Designing an antibody Fv against a PEP-utilising enzyme mobile domain

The site in this walk-through poses a mixed chemical problem. The target is a PEP-utilising enzyme mobile domain-containing protein from Bacteria candidate phyla, and the patch to be covered has no single character. Acidic residues (D16, E31) sit near basic ones (R19, R50, K93), greasy side chains (I17, I27, F30, L51, I75) lie between them, and loop stretches such as A32, G33 and N34 offer mostly backbone. A binder has to pair charges, satisfy hydrogen bonds and still bury some hydrophobic surface. Everything below, structures and outcomes alike, was computed by modelling the complex and judging its interface; nothing was measured in a laboratory.

Target sequence: MQQIKGFAGSQGSVTDIARVLLDINEIGKFEAGNILVTVSTSPQWTPIMRLASAIVTDIGGSLSHAAIVSREFGIPAVVGTKKATKTIKDGQKITVDGSKGIVYLS

The binder is an antibody Fv with two chains, VH and VL. Residues are numbered sequentially along each chain, not by an antibody numbering scheme.

Starting binder sequence: VH: EVQLVESGGGLVQPGGSLRLSCAASGFSISDYSIHWVRQAPGKGLEWVARIRPGSGSTRYADSVKGRFTISADTSKNTAYLQMNSLRAEDTAVYYCAKVDSDGAIPGLAVWGQGTLVTVSS VL: DIQMTQSPSSLSASVGDRVTITCRASQDLGGLDDNPVAWYQQKPGKAPKLLIYWASKLQSGVPSRFSGSGSGTDFTLTISSLQPEDFATYYCQQSTPFTITFGQGTKVEIK

Computed backbone of the complex, before any changes:
Amino acid sequence: MQQIKGFAGSQGSVTDIARVLLDINEIGKFEAGNILVTVSTSPQWTPIMRLASAIVTDIGGSLSHAAIVSREFGIPAVVGTKKATKTIKDGQKITVDGSKGIVYLS
Amino acid sequence: EVQLVESGGGLVQPGGSLRLSCAASGFSISDYSIHWVRQAPGKGLEWVARIRPGSGSTRYADSVKGRFTISADTSKNTAYLQMNSLRAEDTAVYYCAKVDSDGAIPGLAVWGQGTLVTVSS
Amino acid sequence: DIQMTQSPSSLSASVGDRVTITCRASQDLGGLDDNPVAWYQQKPGKAPKLLIYWASKLQSGVPSRFSGSGSGTDFTLTISSLQPEDFATYYCQQSTPFTITFGQGTKVEIK
């Protein structure tokens, strides 16, 4: 079982389909409950984050937009993974452990 | 053409069981969530359950949790709702629905015609 | 769970009237502006038809007289000039990552 380590951005654990969005214009492939995998988030991403079951980012720490907003929404987040967007395939079933800061690939 | 067709509705006694089918065409259910939404006669819409076949993720409304099971058979491109321990208040038209093919979240853009379930002694 | 309360439960209006329907969520989802809210039209014997998503975005093929607005807990569907085909029941819907909740409906009747 391959895994990706990052920082614990927001506690909790969820398993669902990853959607790798490199550009906000790709939101058309996202459904409520998908796991958002992206480079970083900013305020323009907040509406889609509200529908995500978990957040995974390449960059950022505990004070990043992704981590702060995820804690506010009560959804798991793993941030600062460096390679999540290049390692996780769009449509892949993954498990995000925001408490441990680990993403498990299936 | 993207289409959902429900079947399996009918008359059943309280405590009985019934299985509904939602046959999809024009898209693969592996790529989307399938939702069940019901409507009691003269009443509003009530979300019942959702499955995401690609991950196996399921969710249920509290009113049906423990009694209903949503499932999917991707080889038949069909979702199912197994309804057990049926009660009079489960009487409704049952629709299956999904988001638009371009993911027009958070809306259910594609609906079937509905299938009537009547729970009566 | 989030409850969605629509107001009014019914209304009577004439062709050409401006109609406003409101929907109130029982809780704010963490104090941010946008909620994932949709609006539907349903005619007797038919499945619901999606009108609005993301609180304010118009679904393809829906006439521009329909508009949505709102944030936090309060959301509004407006029909700027009611047409004969708009007499129907309207529902709001909120989505979370896990669940969907509908309002109880607003019936729009001809005066």

In the starting model, VH covered the acidic side of the patch. R52 formed salt bridges with the target's D16 and E31, while S33, S55 and S57 added hydrogen bonds. VL lay over the target's P47, R50, L51 and S53, largely through L29, P36, W54, P97 and F98. This was the first reference, and each round below was compared with the best design up to that point.

The first round paired two swaps, VH G54T and VL D34W. G54, in CDR-H2, only grazed the target's I17, and D34, in CDR-L1, rested against P47. The pair is worth a look, because it was predicted to impair binding to the target severely. The reference stayed as it was. The model could not settle on a reliable placement for the double variant, so there were no new contacts to read. Both swaps add bulk, which may have been hard to fit, but the round cannot say which one did the harm.

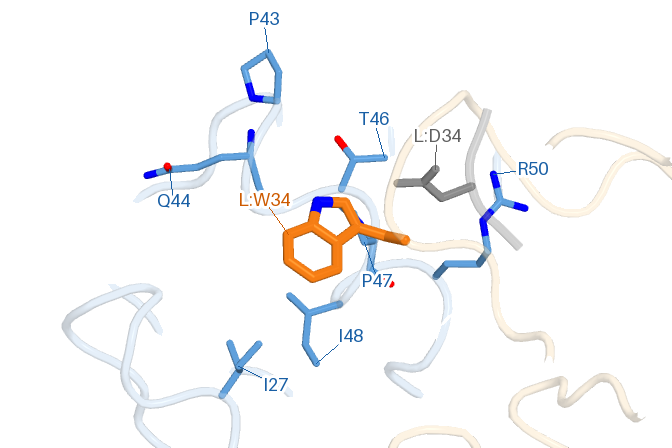
VL D34W, laid onto the earlier design's pose, near the target's T46, P47 and R50, with the old side chain in gray, the new one in orange and the target's residues in blue. Dashes in these pictures mark polar contacts in a single prediction; the description keeps to bonds found in a majority of the models.

The second round was VH D102I, in CDR-H3. D102 made only slight contact with the target's G28. The model said that D102I greatly weakens the interface with the target, and the reference was kept. Again no dependable pose emerged. The swap exchanges a negative charge for a greasy, branched side chain, which may suit this loop poorly, though so slight a contact does not by itself explain so large a drop.

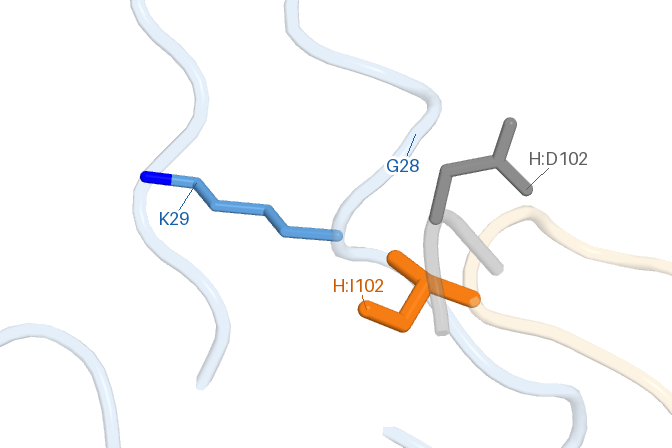
VH D102I beside the target's G28 and K29.

Next came VH R52T, in CDR-H2. R52 was the busiest residue in the interface: it formed salt bridges with the target's D16 and E31, hydrogen-bonded through its side chain to the backbone of A32, and lay against D16, I17 and G33. Here is what R52T was predicted to do to this binder: it lowers affinity by a large margin. The reference did not change. The modelled complex lost its definition, so no replacement contacts could be named. Threonine is short and uncharged, so it probably could not stand in for arginine between two acids.

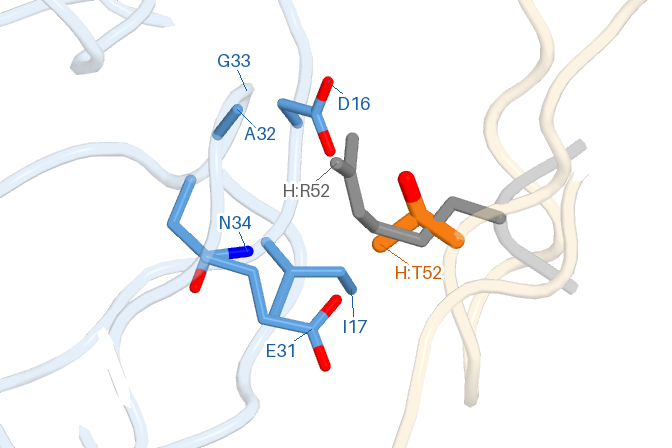
VH R52T near the target's D16, I17, E31 and A32.

The fourth round was VH S33D, in CDR-H1. S33 hydrogen-bonded to the target's E31 twice over, once through its backbone and once through its side chain. S33D is worth a look, because it was predicted to impair binding to the target badly, and the design was set aside. The binder's position could no longer be assigned with confidence. The likely reason is charge: aspartate puts a second negative group next to E31, and like charges repel.

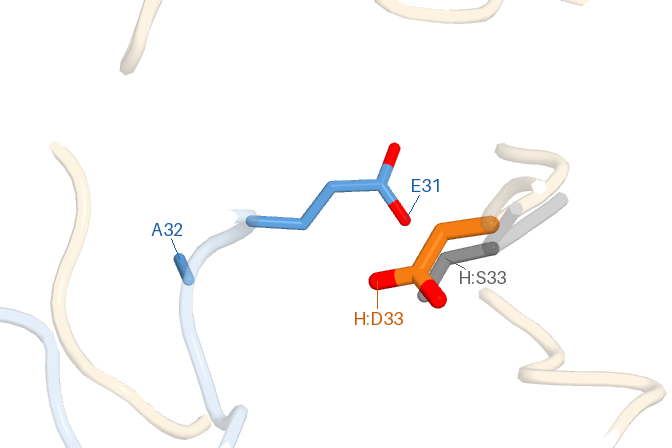
VH S33D facing the target's E31 and A32.

Attention then moved to VL S95Y, in CDR-L3. S95 had only a light touch on the target's L51. The model said that S95Y weakens the interface with the target, again by a wide margin, so the reference carried on unchanged. The prediction gave no trustworthy arrangement to inspect. Tyrosine is far larger than serine, and a loop already close to the target may have had no room for it.

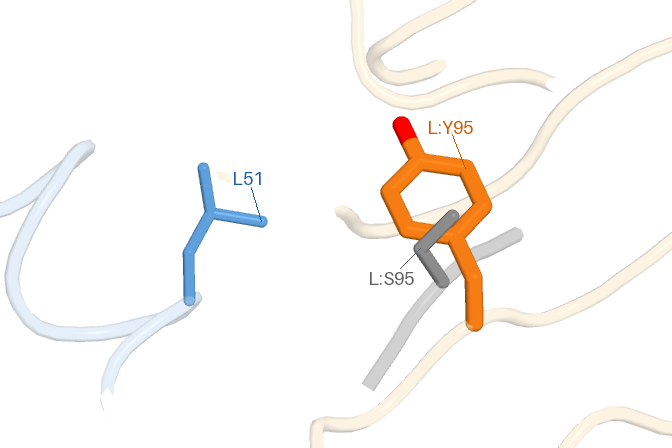
VL S95Y beside the target's L51.

The sixth round returned to CDR-H2 with VH G54N, this time alone. G54 still did no more than skim the target's I17. Here is what G54N was predicted to do: it lowers affinity sharply. The earlier design remained the reference. No stable docking was found, so the contacts are silent. Glycine has no side chain and lets the backbone take shapes that other residues resist, so losing that freedom is a plausible cause.

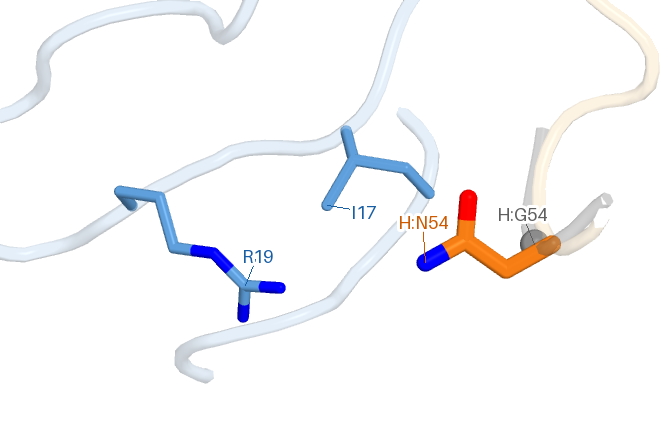
VH G54N near the target's I17 and R19.

In the seventh round the swap was VL N35Y, in CDR-L1. N35 made a glancing contact with the target's R50. N35Y is worth a look, because it was predicted to impair binding to the target heavily, and it was not carried forward. The model was left unsure where the binder sat. Tyrosine's bulk may have disturbed the way this loop sits against its neighbors, although the contacts cannot confirm that.

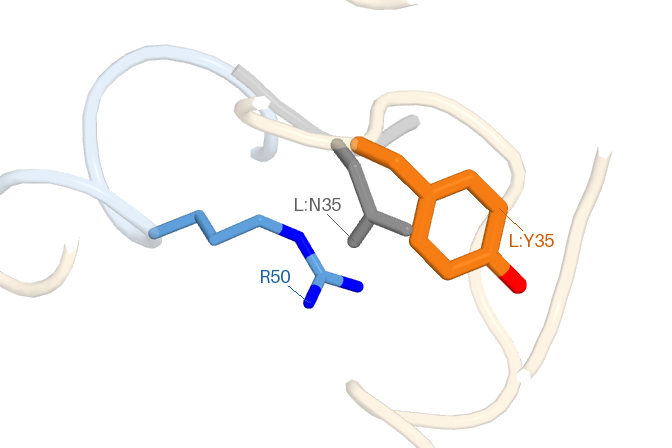
VL N35Y beside the target's R50.

The eighth round was VH S101E, in CDR-H3. S101 had no lasting contact with the target. The model said that S101E strengthens the interface with the target, a plain gain, and the variant became the new reference. Yet E101 made no lasting contact either. The contacts therefore do not explain the improvement, and it is best left as an open question.

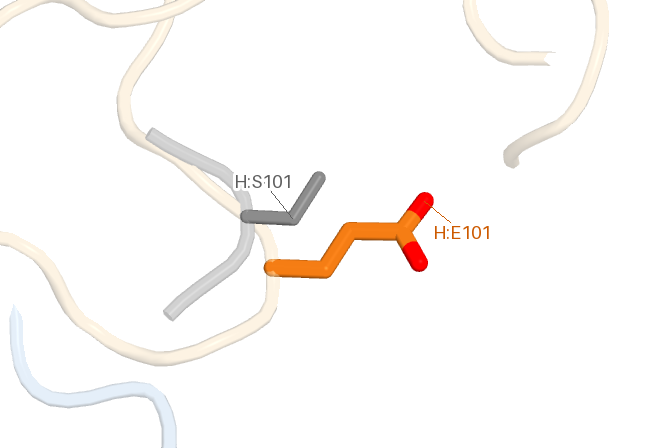
VH S101E, with no target residue close enough to be drawn.

Two swaps came together in the ninth round, VH S33A and VL S95T. S33 still made its backbone and side-chain hydrogen bonds to the target's E31, and S95 lightly touched A32 and L51. Here is what S33A/S95T was predicted to do to this binder: it raises affinity, again plainly, and the pair was carried forward as the reference. A33 kept the backbone hydrogen bond to E31 but lost the side-chain one, while T95 touched only A32, and lightly. Other contacts shifted too. VH A104 now lay against I27 and formed a backbone-to-backbone hydrogen bond with F30, and VL D34 gained a salt bridge with the target's R50. In exchange, VH R52 no longer packed against D16, though their salt bridge held, VH I105 left F30, and VL P36 left L51. The new contacts may outweigh the lost ones, but this round cannot divide the credit between the two swaps.

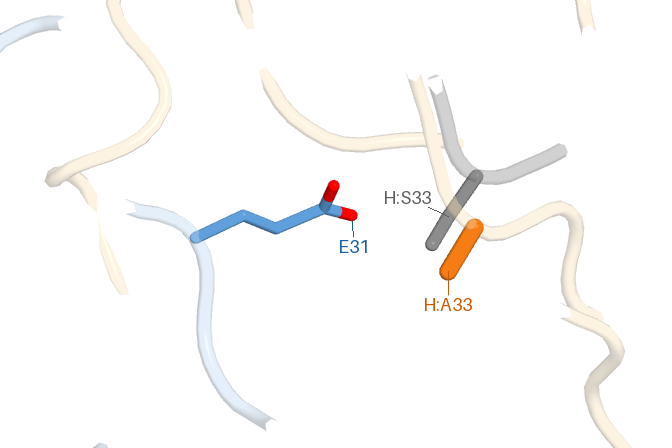
VH S33A beside the target's E31.

The tenth round tested VH R52K. R52 still held its salt bridges with the target's D16 and E31, its hydrogen bond to the backbone of A32 and its packing against I17. R52K is worth a look, because it was predicted to impair binding to the target by a large margin, and the reference stood. No convincing pose came back. Lysine keeps the positive charge, so charge alone was apparently not enough. Arginine's broader head group can make more hydrogen bonds at once, which probably matters here.

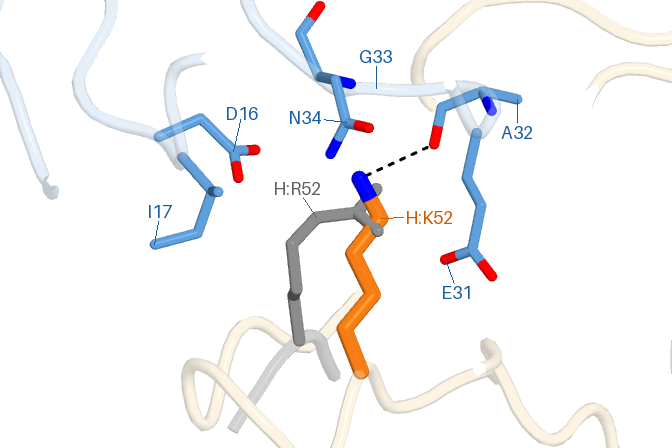
VH R52K near the target's D16, I17, E31 and A32.

The same position was then given VH R52W, replacing the same set of contacts with D16, E31, I17 and A32. The model said that R52W greatly weakens the interface with the target, so the swap was dropped. The complex could not be placed reliably. Tryptophan is large and aromatic but carries no charge, so it likely left both acids without a partner.

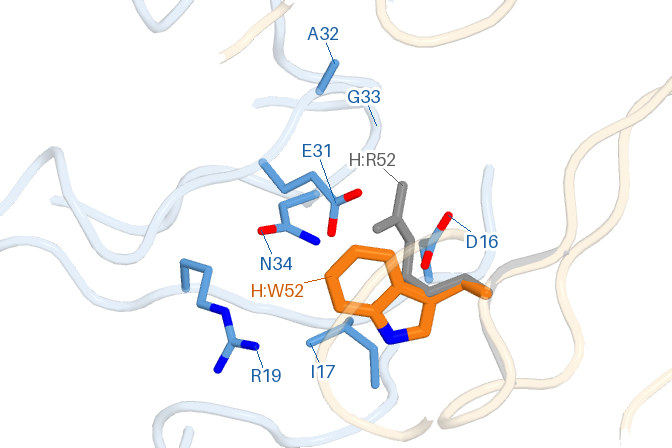
VH R52W, laid onto the earlier design's pose, near the target's D16, I17, R19 and E31.

The twelfth round was VL T96G, in CDR-L3. T96 merely brushed the target's A32. Here is what T96G was predicted to do: it raises affinity, a plain improvement, and the variant became the reference. G96 made the same faint contact with A32 as before. Nothing in the contacts accounts for the gain. Glycine does remove a side chain and loosen the backbone, but whether that is the cause remains a guess.

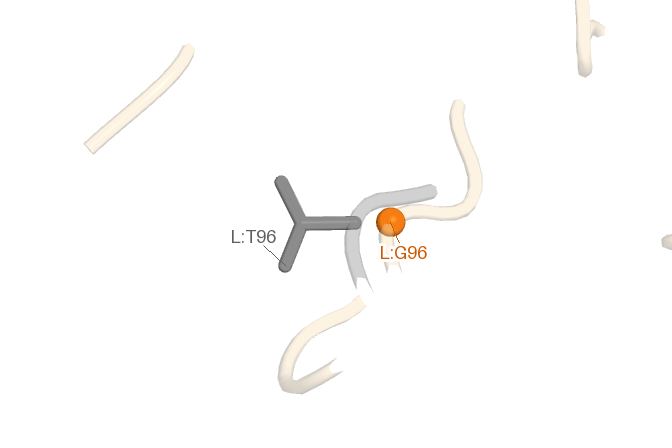
VL T96G, with no target residue close enough to be drawn.

Next was VH G103K, in CDR-H3. G103 formed a backbone-to-backbone hydrogen bond with the target's G28. G103K is worth a look, because it was predicted not to move binding to the target appreciably. With no gain to show, it was not adopted. K103 lay against K29 and E31 but came close to R19, a like charge, and its hydrogen bond to G28 was gone. VH A104 also lost its backbone bond to F30, while VL P36 and T95 both gained packing on L51. Gains and losses seem roughly to have cancelled.

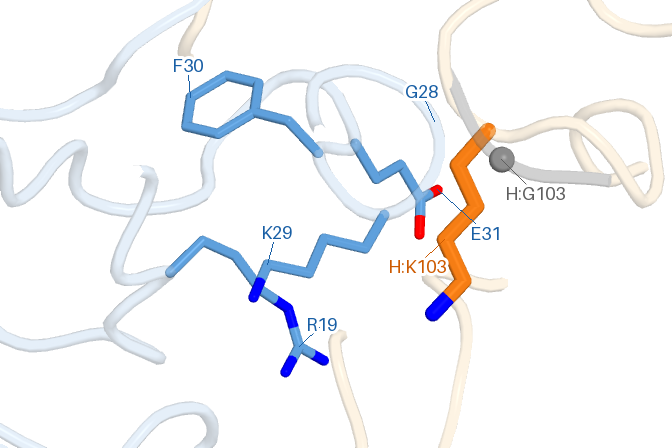
VH G103K near the target's R19, G28, K29 and E31.

VH A33S came next, restoring serine in CDR-H1. A33 held a backbone hydrogen bond to the target's E31. The model said that A33S weakens the interface with the target, and by a lot, so alanine was retained. S33 kept the backbone bond and regained the side-chain hydrogen bond to E31, yet the design fared far worse. One possible reason is that burying a polar hydroxyl cost more than its extra bond returned, but the contacts alone do not show this.

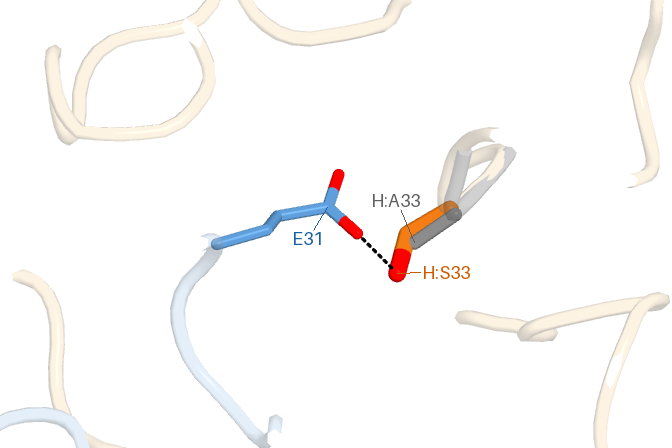
VH A33S beside the target's E31.

The fifteenth round was VH S57M, in CDR-H2. S57 hydrogen-bonded to the target's D16. Here is what S57M was predicted to do to this binder: it lowers affinity severely, and the reference held. M57 had only faint contact with T15, D16 and K93. Around it, VH R52 lost its packing on I17, and VH S55 lost both its hydrogen bond to D16 and its packing there. Methionine is greasy and a poor partner for a carboxylate, which probably explains at least part of the loss.

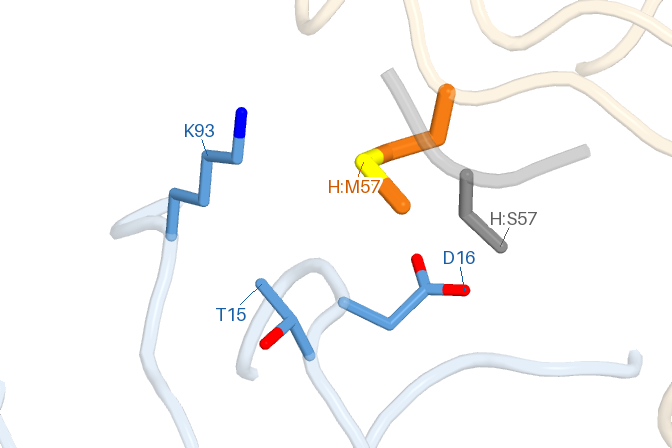
VH S57M near the target's T15, D16 and K93.

A double swap followed, VH G54Q/S57T. G54 just reached the target's I17, and S57 hydrogen-bonded to D16. The pair is worth a look, because it was predicted to impair binding to the target, plainly though less drastically than many earlier swaps. It was not kept. Q54 packed against I17 and hydrogen-bonded through its side chain to the backbone of G91, while T57 kept the bond to D16 and packed against it. VH R50 gained a salt bridge with D16, and VL P36 packed on the target's R50, but VL D34 lost its salt bridge with that same R50. That loss may have contributed, but the added contacts make the result hard to explain, and the two swaps cannot be separated.

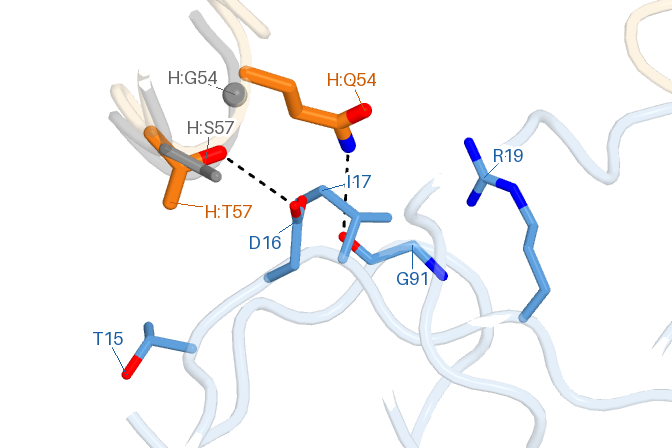
VH G54Q/S57T near the target's D16, I17, R19 and G91.

The seventeenth round joined VH G103K to VL P97Y. G103 made its backbone hydrogen bond to the target's G28, and P97, in CDR-L3, rested against A52 and S53. The model said that G103K/P97Y weakens the interface with the target by a wide margin, and the reference was retained. No firm placement was found. Since G103K alone had been about neutral, the damage points to P97Y, at least in this company. Tyrosine is bulkier than proline and may not fit against A52 and S53.

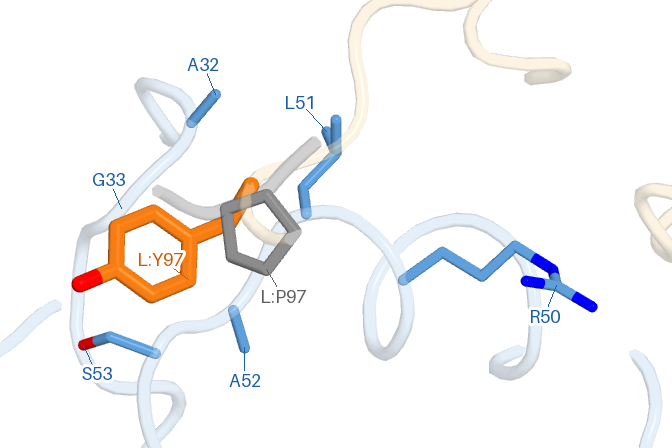
VL P97Y near the target's L51, A52 and S53.

The overall best was therefore the design reached with T96G. It carries VH S33A and S101E and VL S95T and T96G, and it was predicted to be far better than the starting binder.

Final binder sequence: VH: EVQLVESGGGLVQPGGSLRLSCAASGFSISDYAIHWVRQAPGKGLEWVARIRPGSGSTRYADSVKGRFTISADTSKNTAYLQMNSLRAEDTAVYYCAKVDEDGAIPGLAVWGQGTLVTVSS VL: DIQMTQSPSSLSASVGDRVTITCRASQDLGGLDDNPVAWYQQKPGKAPKLLIYWASKLQSGVPSRFSGSGSGTDFTLTISSLQPEDFATYYCQQTGPFTITFGQGTKVEIK

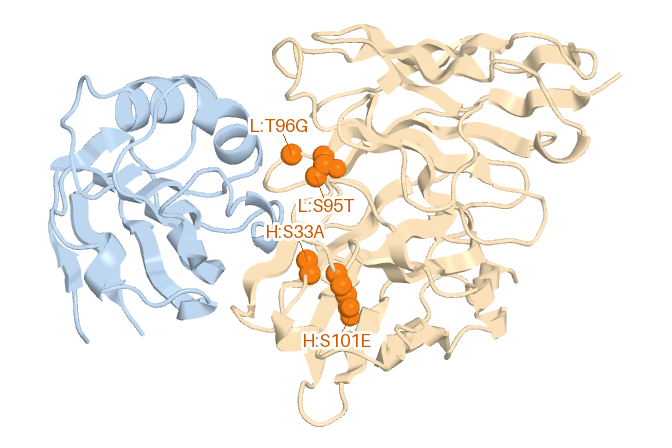
The whole final complex, with the target in pale blue, the binder in pale orange and the side chains that differ from the start as orange spheres.

What does this target want from a binder? The predictions favor an arginine at VH 52 above all. It bridges D16 and E31, and threonine, lysine and tryptophan all fared far worse there, so both its charge and its hydrogen-bonding shape seem to count. Nearby, they favor a small hydrogen-bonding residue at VH 57 to meet D16. Methionine did badly; threonine kept the bond, but was tried only alongside G54Q. VH 54 is best left as glycine: asparagine alone was strongly disfavored, and threonine and glutamine appeared only in losing pairs.

At VH 33 the predictions favor small, uncharged alanine, whose backbone still bonds to E31. Serine did worse despite an extra hydrogen bond, and aspartate sat badly beside that acid. In CDR-H3, D102 is better kept than replaced by isoleucine, while G103 tolerated lysine without benefit. Glutamate at VH 101 helped for reasons the contacts do not reveal.

On VL, the predictions favor compact residues near the target. Threonine at 95 arrived in a winning pair, glycine at 96 helped on its own, and tyrosine was strongly disfavored at 35 and 95 and probably at 97. D34 pairs with the target's R50 in the final model, but its replacement by tryptophan was never tested alone. VH S55 and V99, and VL W54 and F98, also make contacts in the final model, but none was varied, so their importance is presumed. The broad caution is to avoid bulky swaps in these tight loops and negative charge beside E31, and not to assume that one more contact means a better predicted binder.